# Variants of a minibinder against a thioesterase-like domain

## The starting interface

The starting design was a 65-residue minibinder that set a strand and a helix against its target, a fluoroacetyl-CoA-specific thioesterase-like domain-containing protein from Bacillota. All structures and outcomes described here were predicted by computation rather than measured, and real binding may differ.

Target sequence: MEVDIIKNKITEGLSITYQKQTTASDAYVSNTSSIENLVSTPALLSMIVEASCNMLDSLIPQQYLTVGNKLELSHINPTLVGDTITLILTVEKVDGNKILLDIVGADSNGRICLGKYNKVIVERNKLMENAYKRSKDW

Starting binder sequence: MTYEEAKELAKGDPEVKKAFAELAKVLKKHGIKRVIFYPVNKNSSLKQILKMVKAHKNSIESLDQ

Backbone model:
């Protein structure tokens, strides 16, 4: 891992503000039921992943990317579709290639979520090699 | 977009300058040293940047509640 690049760019206190005005595509929809007027937890998780990638992957060489290995999220208040969600992700700790992010989110009515997100910097090629190796019978 | 890039694009606008000063106080209080604003970029209007800066400040302040 290229430790010097990580030390200089991804450090404790690094933060991203992500905002999205939510749309119908962010609602929970299933084959049997849906809540068309509320932003789904999966959509919120997708926004969190997107924000994390935009903050971190832009700061490392392109042969690397960040991947999640643990995410803890409390989705504590519902957001109506059409409202704007603001997410703030902050680097709490960096340990080698491991990055711990703090997550907070709000809509126009206040706090909607809190969480923690463990990410790991990996080589793109080695990630793919591991996936193919696993797909072969052990 | 970095905090510094957004601040440079917006220098000379008194309202945006004030918003950055208020955000800086909150960032210092919470130990936040670097900020990347997203999805704003070089093509974003000063109005979009102002909204993002204010939203960032407000979201951080809500954590104290």
């Amino acid at each position: 891992m290229e430790v010097d690049i990580i030390k200089n760019k991804i450090t404790e206190g690094l933060s991203i503000t992500y905002q999205k005005q939510t749309t119908a595509s962010d609602a929970y929809v299933s084959n049997t039921s849906s809540i068309e007027n509320l932003v789904s937890t999966p959509a919120l998780l997708s926004m969190i992943v997107e924000a994390s990638c935009n903050m971190l992957d832009s700061l490392i060489p392109q042969q690397y990317l960040t991947v999640g290995n643990k995410l803890e999220l409390s989705h504590i208040n519902p957001t109506l579709v059409g409202d704007t969600i603001t997410l703030i992700l902050t680097v709490e700790k960096v340990d080698g290639n491991k990055i711990l992010l703090d997550i907070v989110g709000a809509d126009s009515n206040g706090r909607i979520c809190l969480g923690k997100y463990n990410k790991v910097i990996v080589e793109r090629n080695k990630l793919m090699e591991n996936a193919y190796k696993r797909s072969k019978d052990w | 977009m970095t905090y510094e890039e957004a601040k440079e694009l917006a220098k000379g606008d008194p309202e945006v300058k004030k918003a950055f000063a208020e955000l800086a106080k909150v960032l210092k209080k919470h130990g936040i040293k670097r900020v990347i604003f997203y999805p704003v970029n070089k093509n974003s209007s000063l109005k979009q940047i102002l909204k993002m800066v204010k939203a960032h400040k407000n979201s951080i302040e809500s954590l104290d509640q």

The binder's strand paired with a target strand through backbone hydrogen bonds, running from binder K33, in the preceding loop, through R34, I36 and Y38 opposite target G13, S15 and T17. Binder I36 and Y38 also reached helical residues of the target, M55 and N54 respectively. On the binder's third helix, M52 and H56 lay against target T17, H56 and S59 met target I88, and L63 rested on target V104.

Each variant carried one mutation and was compared with the parent sequence, meaning the best design at that point.

## The third helix and the start of the strand

The variant with I to M at position 60 had lower predicted affinity than the parent sequence. The isoleucine, in the third helix, had only grazed target I88. With methionine the binder could not be placed reliably on the target, so there were no new contacts from which to explain the decline. Isoleucine was retained.

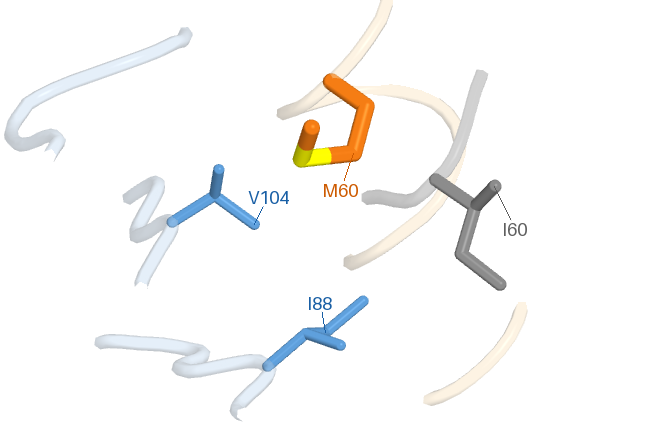
I to M at position 60, overlaid on the parent's pose near target I88 and V104, with the old side chain in gray, the new one in orange and target residues in blue. These views use one predicted model apiece and draw its polar contacts as dashes; the text counts only contacts that most of the models share.

Placed in the parent sequence, S to V at position 59 appeared highly favorable to predicted binding. Serine at this helix position had contacted only target I88, whereas valine lay against target T86, I88 and V104. Its branched, nonpolar side chain probably covered this largely hydrophobic patch better than a small hydroxyl-bearing one could. Although binder I36 lost its contact with target L14, the variant became the parent sequence.

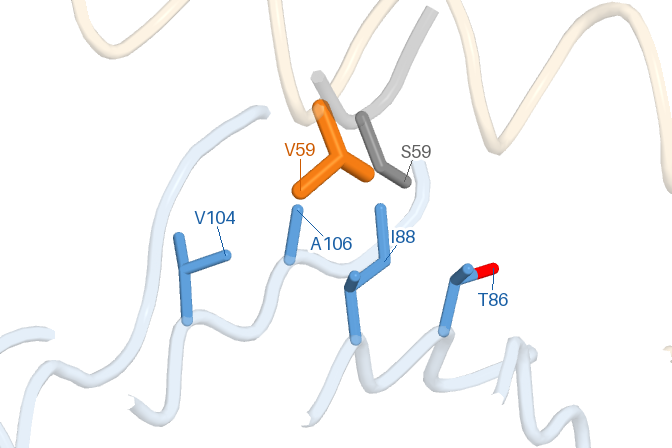
S to V at position 59, with target T86, I88, V104 and A106.

Mutating R to P at position 34 yielded a binder predicted to grip the target less firmly. Arginine had formed backbone hydrogen bonds with target G13 and S15, leaned on target L14, and hydrogen-bonded through its side chain to the backbone of target K9. Proline kept only a glancing contact with S15, while binder K33 and V35 took over the pairing with that residue and V35 met L14. Proline has neither a backbone NH nor a side-chain donor, which plausibly explains both the rearrangement and the decline. The mutation was dropped.

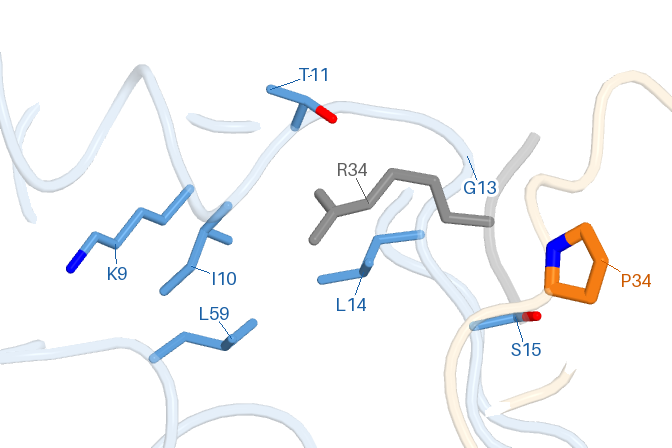
R to P at position 34, with target residues including K9, G13, L14 and S15.

For K to R at position 51, computed binding was steady. Lysine, in the third helix, had brushed target Q19 and T84, and arginine brushed only Q19. Exchanging one long, positively charged side chain for another at the rim of the interface apparently mattered little, and lysine stayed.

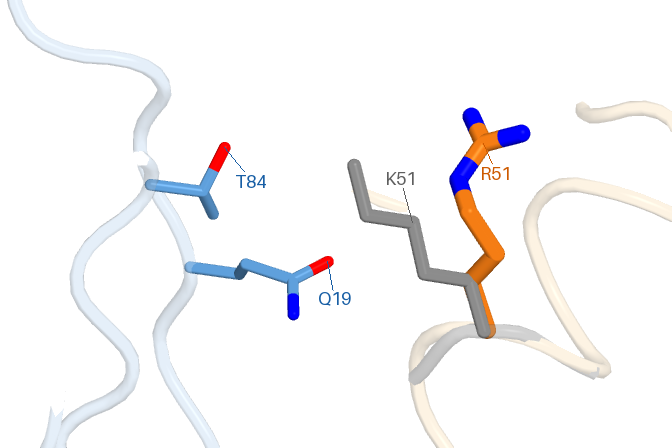
K to R at position 51, with target Q19 and T84.

The variant with I to L at position 60 had higher predicted affinity than the parent sequence. With V59 present, the isoleucine already sat against target I88, and leucine did the same, so the contacts did not account for the gain. Leucine's branching, farther from the backbone, may suit both the helix and this surface. Helix preference alone is a doubtful explanation, since methionine also favors helices and had fared worse, albeit beside S59. L60 was carried forward with V59.

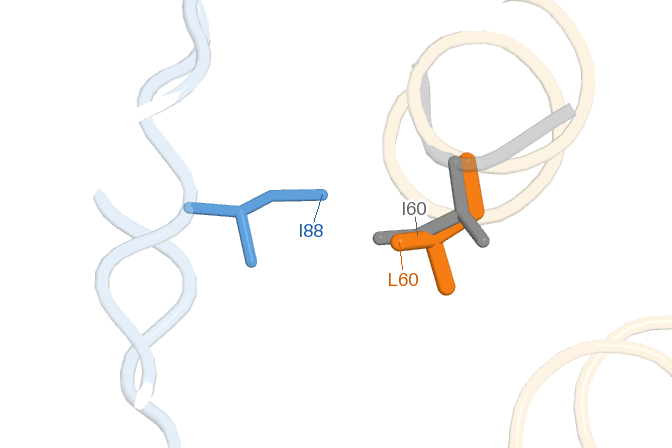
I to L at position 60, with target I88.

## The loops and the helix flanks

The mutation Q to D at position 65 seemed inconsequential for modelled binding. Neither residue made a persistent contact with the target from this position at the binder's C terminus. The added negative charge presumably remained in solvent, and the parent sequence was unchanged.

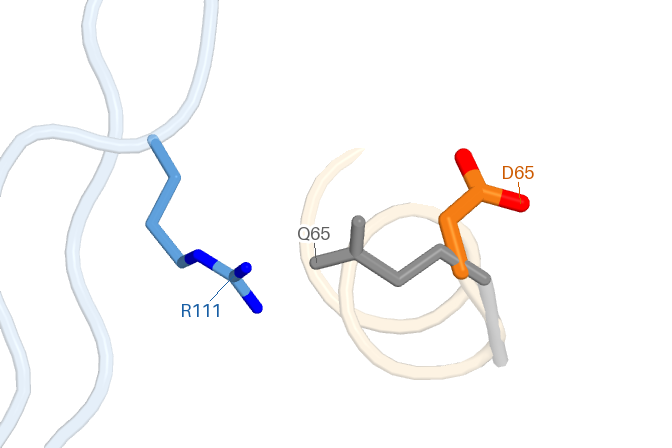
Q to D at position 65, with target R111.

Changing I to M at position 32 gave a binder expected to hold the target about as firmly as before. Isoleucine, in the loop leading into the strand, had lightly touched target G13, S15 and T90, and methionine added an equally faint contact with target I88. Elsewhere, binder K51 gained packing and a hydrogen bond with target T84, while binder R34 lost its backbone bond to target G13. These shifts brought no net advantage, and isoleucine was kept.

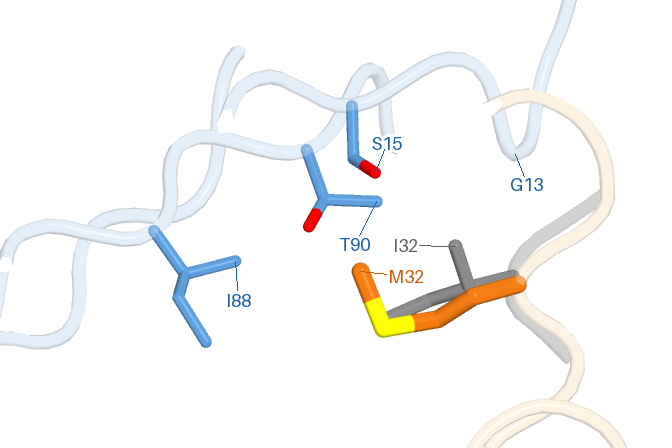
I to M at position 32, with target G13, S15, I88 and T90.

For S to Q at position 62, predicted binding stayed level. Serine, near the end of the third helix, had only skimmed target R111. The longer glutamine lay against target G110 and hydrogen-bonded to the backbone of R111, and binder K51 again engaged target T84. Polar contacts at an interface edge compete with water, which may be why these added little. The mutation was not adopted.

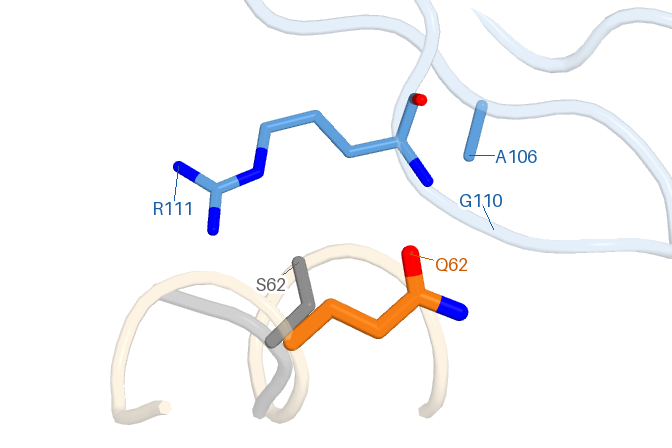
S to Q at position 62, with target A106, G110 and R111.

The variant with A to Y at position 55 had lower computed affinity than the parent sequence. Alanine had rested on target T86 from the third helix. Tyrosine contacted both T84 and T86 of the target, and binder V59 additionally reached target A106, so lost contacts could not explain the result. One possibility is that the bulky ring hindered close seating of the helix on the target's strands. Alanine was retained.

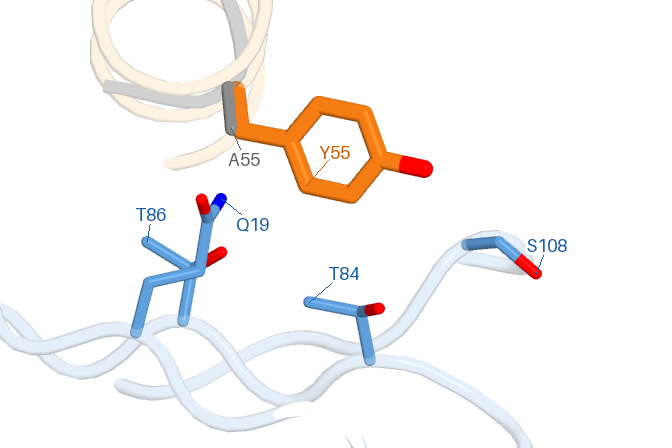
A to Y at position 55, with target Q19, T84, T86 and S108.

## The paired strand and its neighbors

In the parent sequence, Y to Q at position 38 appeared unfavorable to predicted binding. The tyrosine had packed against target I16, Y18, E50 and N54 and hydrogen-bonded to E50. Glutamine preserved the backbone pairing with target T17 and Q19, still touched Y18 and N54, and formed a hydrogen bond to N54, but it lost I16 and E50. New contacts from binder P39 to target Q19 and from binder S62 to target R111 did not compensate. A flexible amide probably filled the space between the target's strand and helix less well than a ring, and tyrosine stayed.

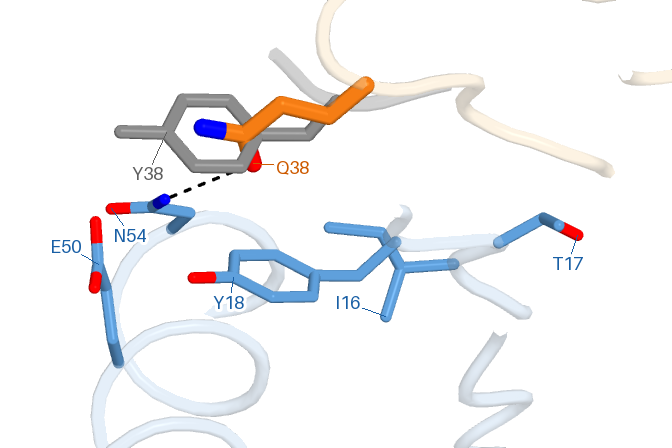
Y to Q at position 38, with target I16, T17, Y18, E50 and N54.

Mutating G to L at position 31 produced a binder predicted to grip the target just as firmly. Both residues made only marginal contact with target G13 from the loop before the strand, so the larger side chain apparently found no surface to cover. Binder K51 and S62 picked up hydrogen bonds to target T84 and R111, respectively, without evident benefit. Glycine was kept.

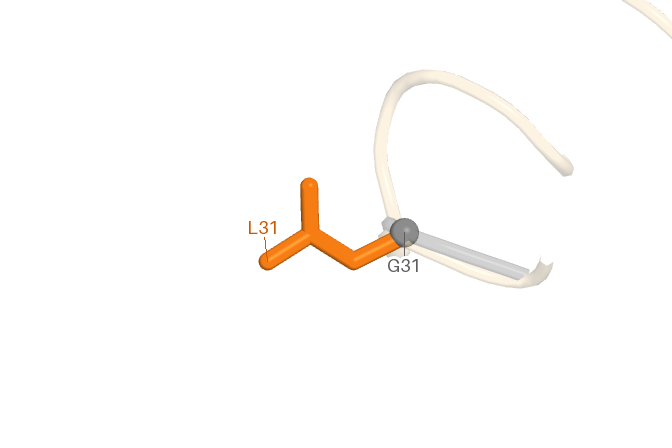
G to L at position 31, with no target residue near enough to be drawn.

For R to I at position 34, modelled binding was much lower. Isoleucine maintained the backbone bonds to target G13 and S15 and the packing against target L14, but it could not hydrogen-bond to the backbone of target K9. Proline had lost the same bond, suggesting that arginine's long reach and polar tip mattered even when strand pairing was intact. The contacts did not show why the penalty was larger with isoleucine. Arginine remained in place.

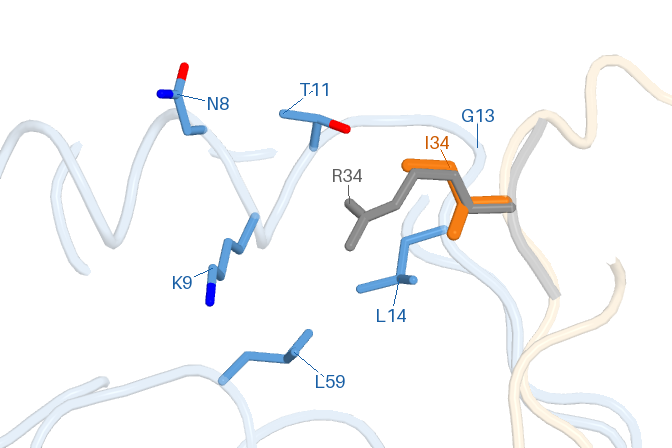
R to I at position 34, with target residues including K9, T11, G13 and L14.

The variant with I to A at position 36 had lower predicted affinity than the parent sequence. Both residues paired through the backbone with target S15 and T17, but only isoleucine reached target I16 and M55. Trimming it to a methyl group probably left those hydrophobic side chains poorly covered at the middle of the paired strand. The mutation was discarded.

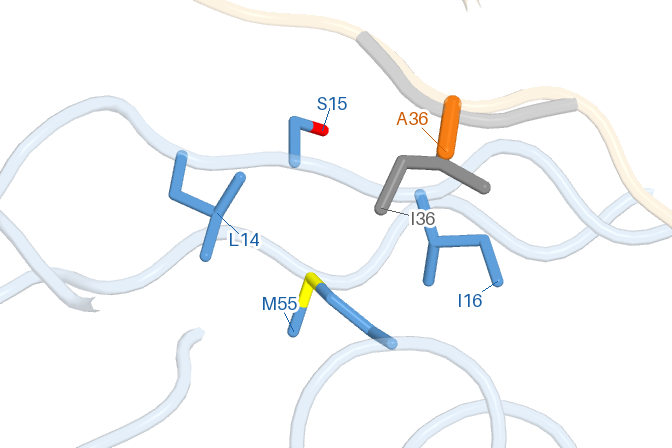
I to A at position 36, with target L14, S15, I16 and M55.

## The surface around target T17

Introducing H to Y at position 56 seemed unfavorable to computed binding. Histidine, in the third helix, had lain against target T17 and I88 and hydrogen-bonded to T17. Tyrosine kept that packing but bonded to target S15 instead. Loss of the T17 bond, the larger ring, or both may have been responsible, and the parent sequence was unchanged.

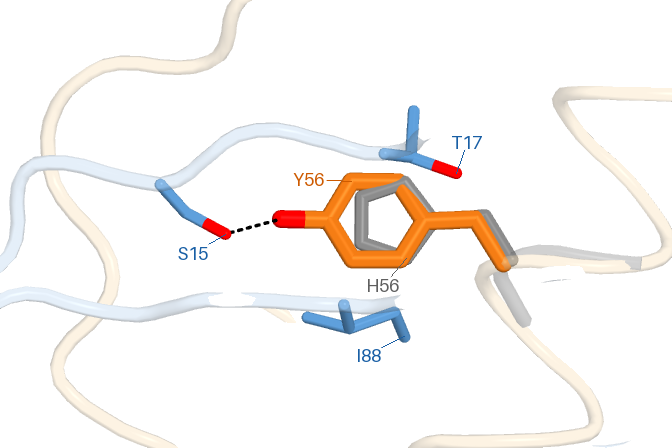
H to Y at position 56, with target S15, T17 and I88.

Changing Y to F at position 38 yielded a binder expected to hold the target about as firmly as the parent sequence did. Phenylalanine gave up the hydrogen bond to target E50 while preserving the backbone pairing and the packing against target I16, Y18, E50 and N54. Taken with the glutamine variant, this suggested that the aromatic ring supplied most of the side chain's contribution and that the hydroxyl was dispensable. With no gain from the exchange, tyrosine was retained.

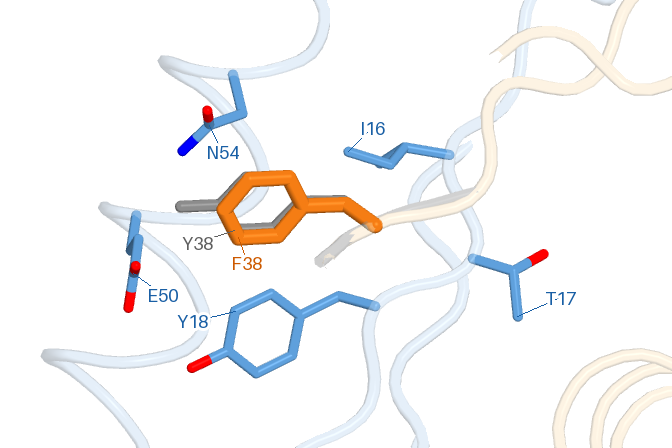
Y to F at position 38, with target I16, T17, Y18, E50 and N54.

For H to T at position 56, predicted binding was much higher. Threonine kept the hydrogen bond to target T17 but lacked histidine's packing against target T17 and I88. Elsewhere, binder I32 settled against target S15, the backbone of binder S62 bonded to target R111, and binder Y38 ceased to pack against target E50. These contacts did not readily explain so large a gain. A compact hydrogen-bonding residue may have let the helix seat more comfortably, which would also fit the decline with bulky tyrosine. T56 was carried forward.

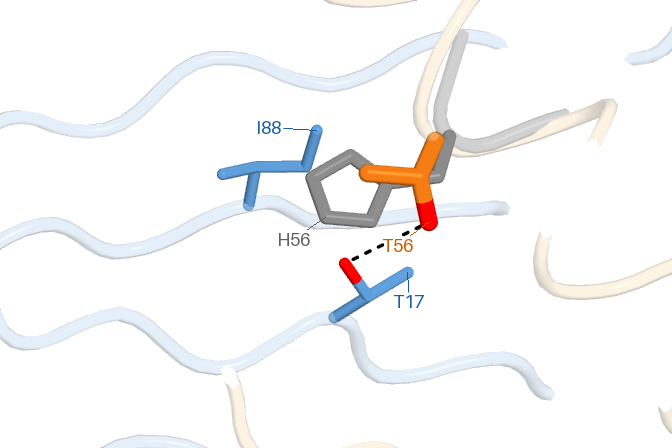
H to T at position 56, with target T17 and I88.

## The interface as a whole

The best design combined S to V at position 59, I to L at position 60 and H to T at position 56. Its predicted binding was far better than that of the starting design, and its interface was modelled with confidence.

Final binder sequence: MTYEEAKELAKGDPEVKKAFAELAKVLKKHGIKRVIFYPVNKNSSLKQILKMVKATKNVLESLDQ

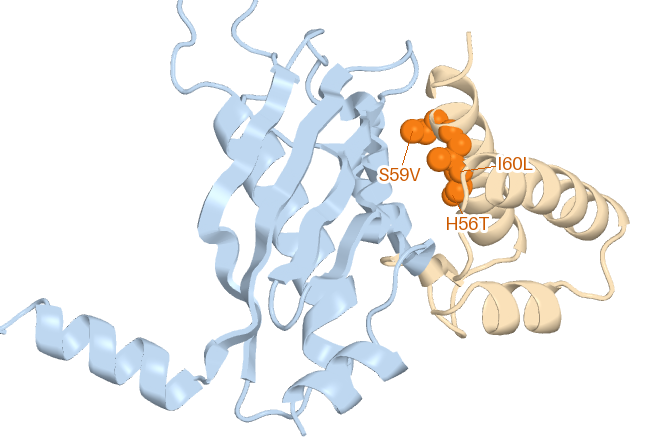
The whole final complex, with the target in pale blue, the binder in pale orange and the side chains that differ from the start as orange spheres.

The predictions favored a binder strand paired with the target backbone from G13 to Q19, supported by suitable side chains. These were arginine at binder position 34 to reach the backbone of target K9, a substantial hydrophobic residue at 36 to cover target I16 and M55, and an aromatic ring at 38 against target I16, Y18 and N54. On the third helix, they favored a small residue at 55, a compact hydrogen-bonding partner for target T17 at 56, valine at 59 over target T86, I88 and V104, and leucine at 60 beside I88.

The mutations tried at the peripheral binder positions 31, 32, 51, 62 and 65 made little predicted difference. The choices to avoid, according to the predictions, were proline or isoleucine at 34, alanine at 36, glutamine at 38, methionine at 60, and a bulky tyrosine at 55 or 56, where the helix faced the target's strands.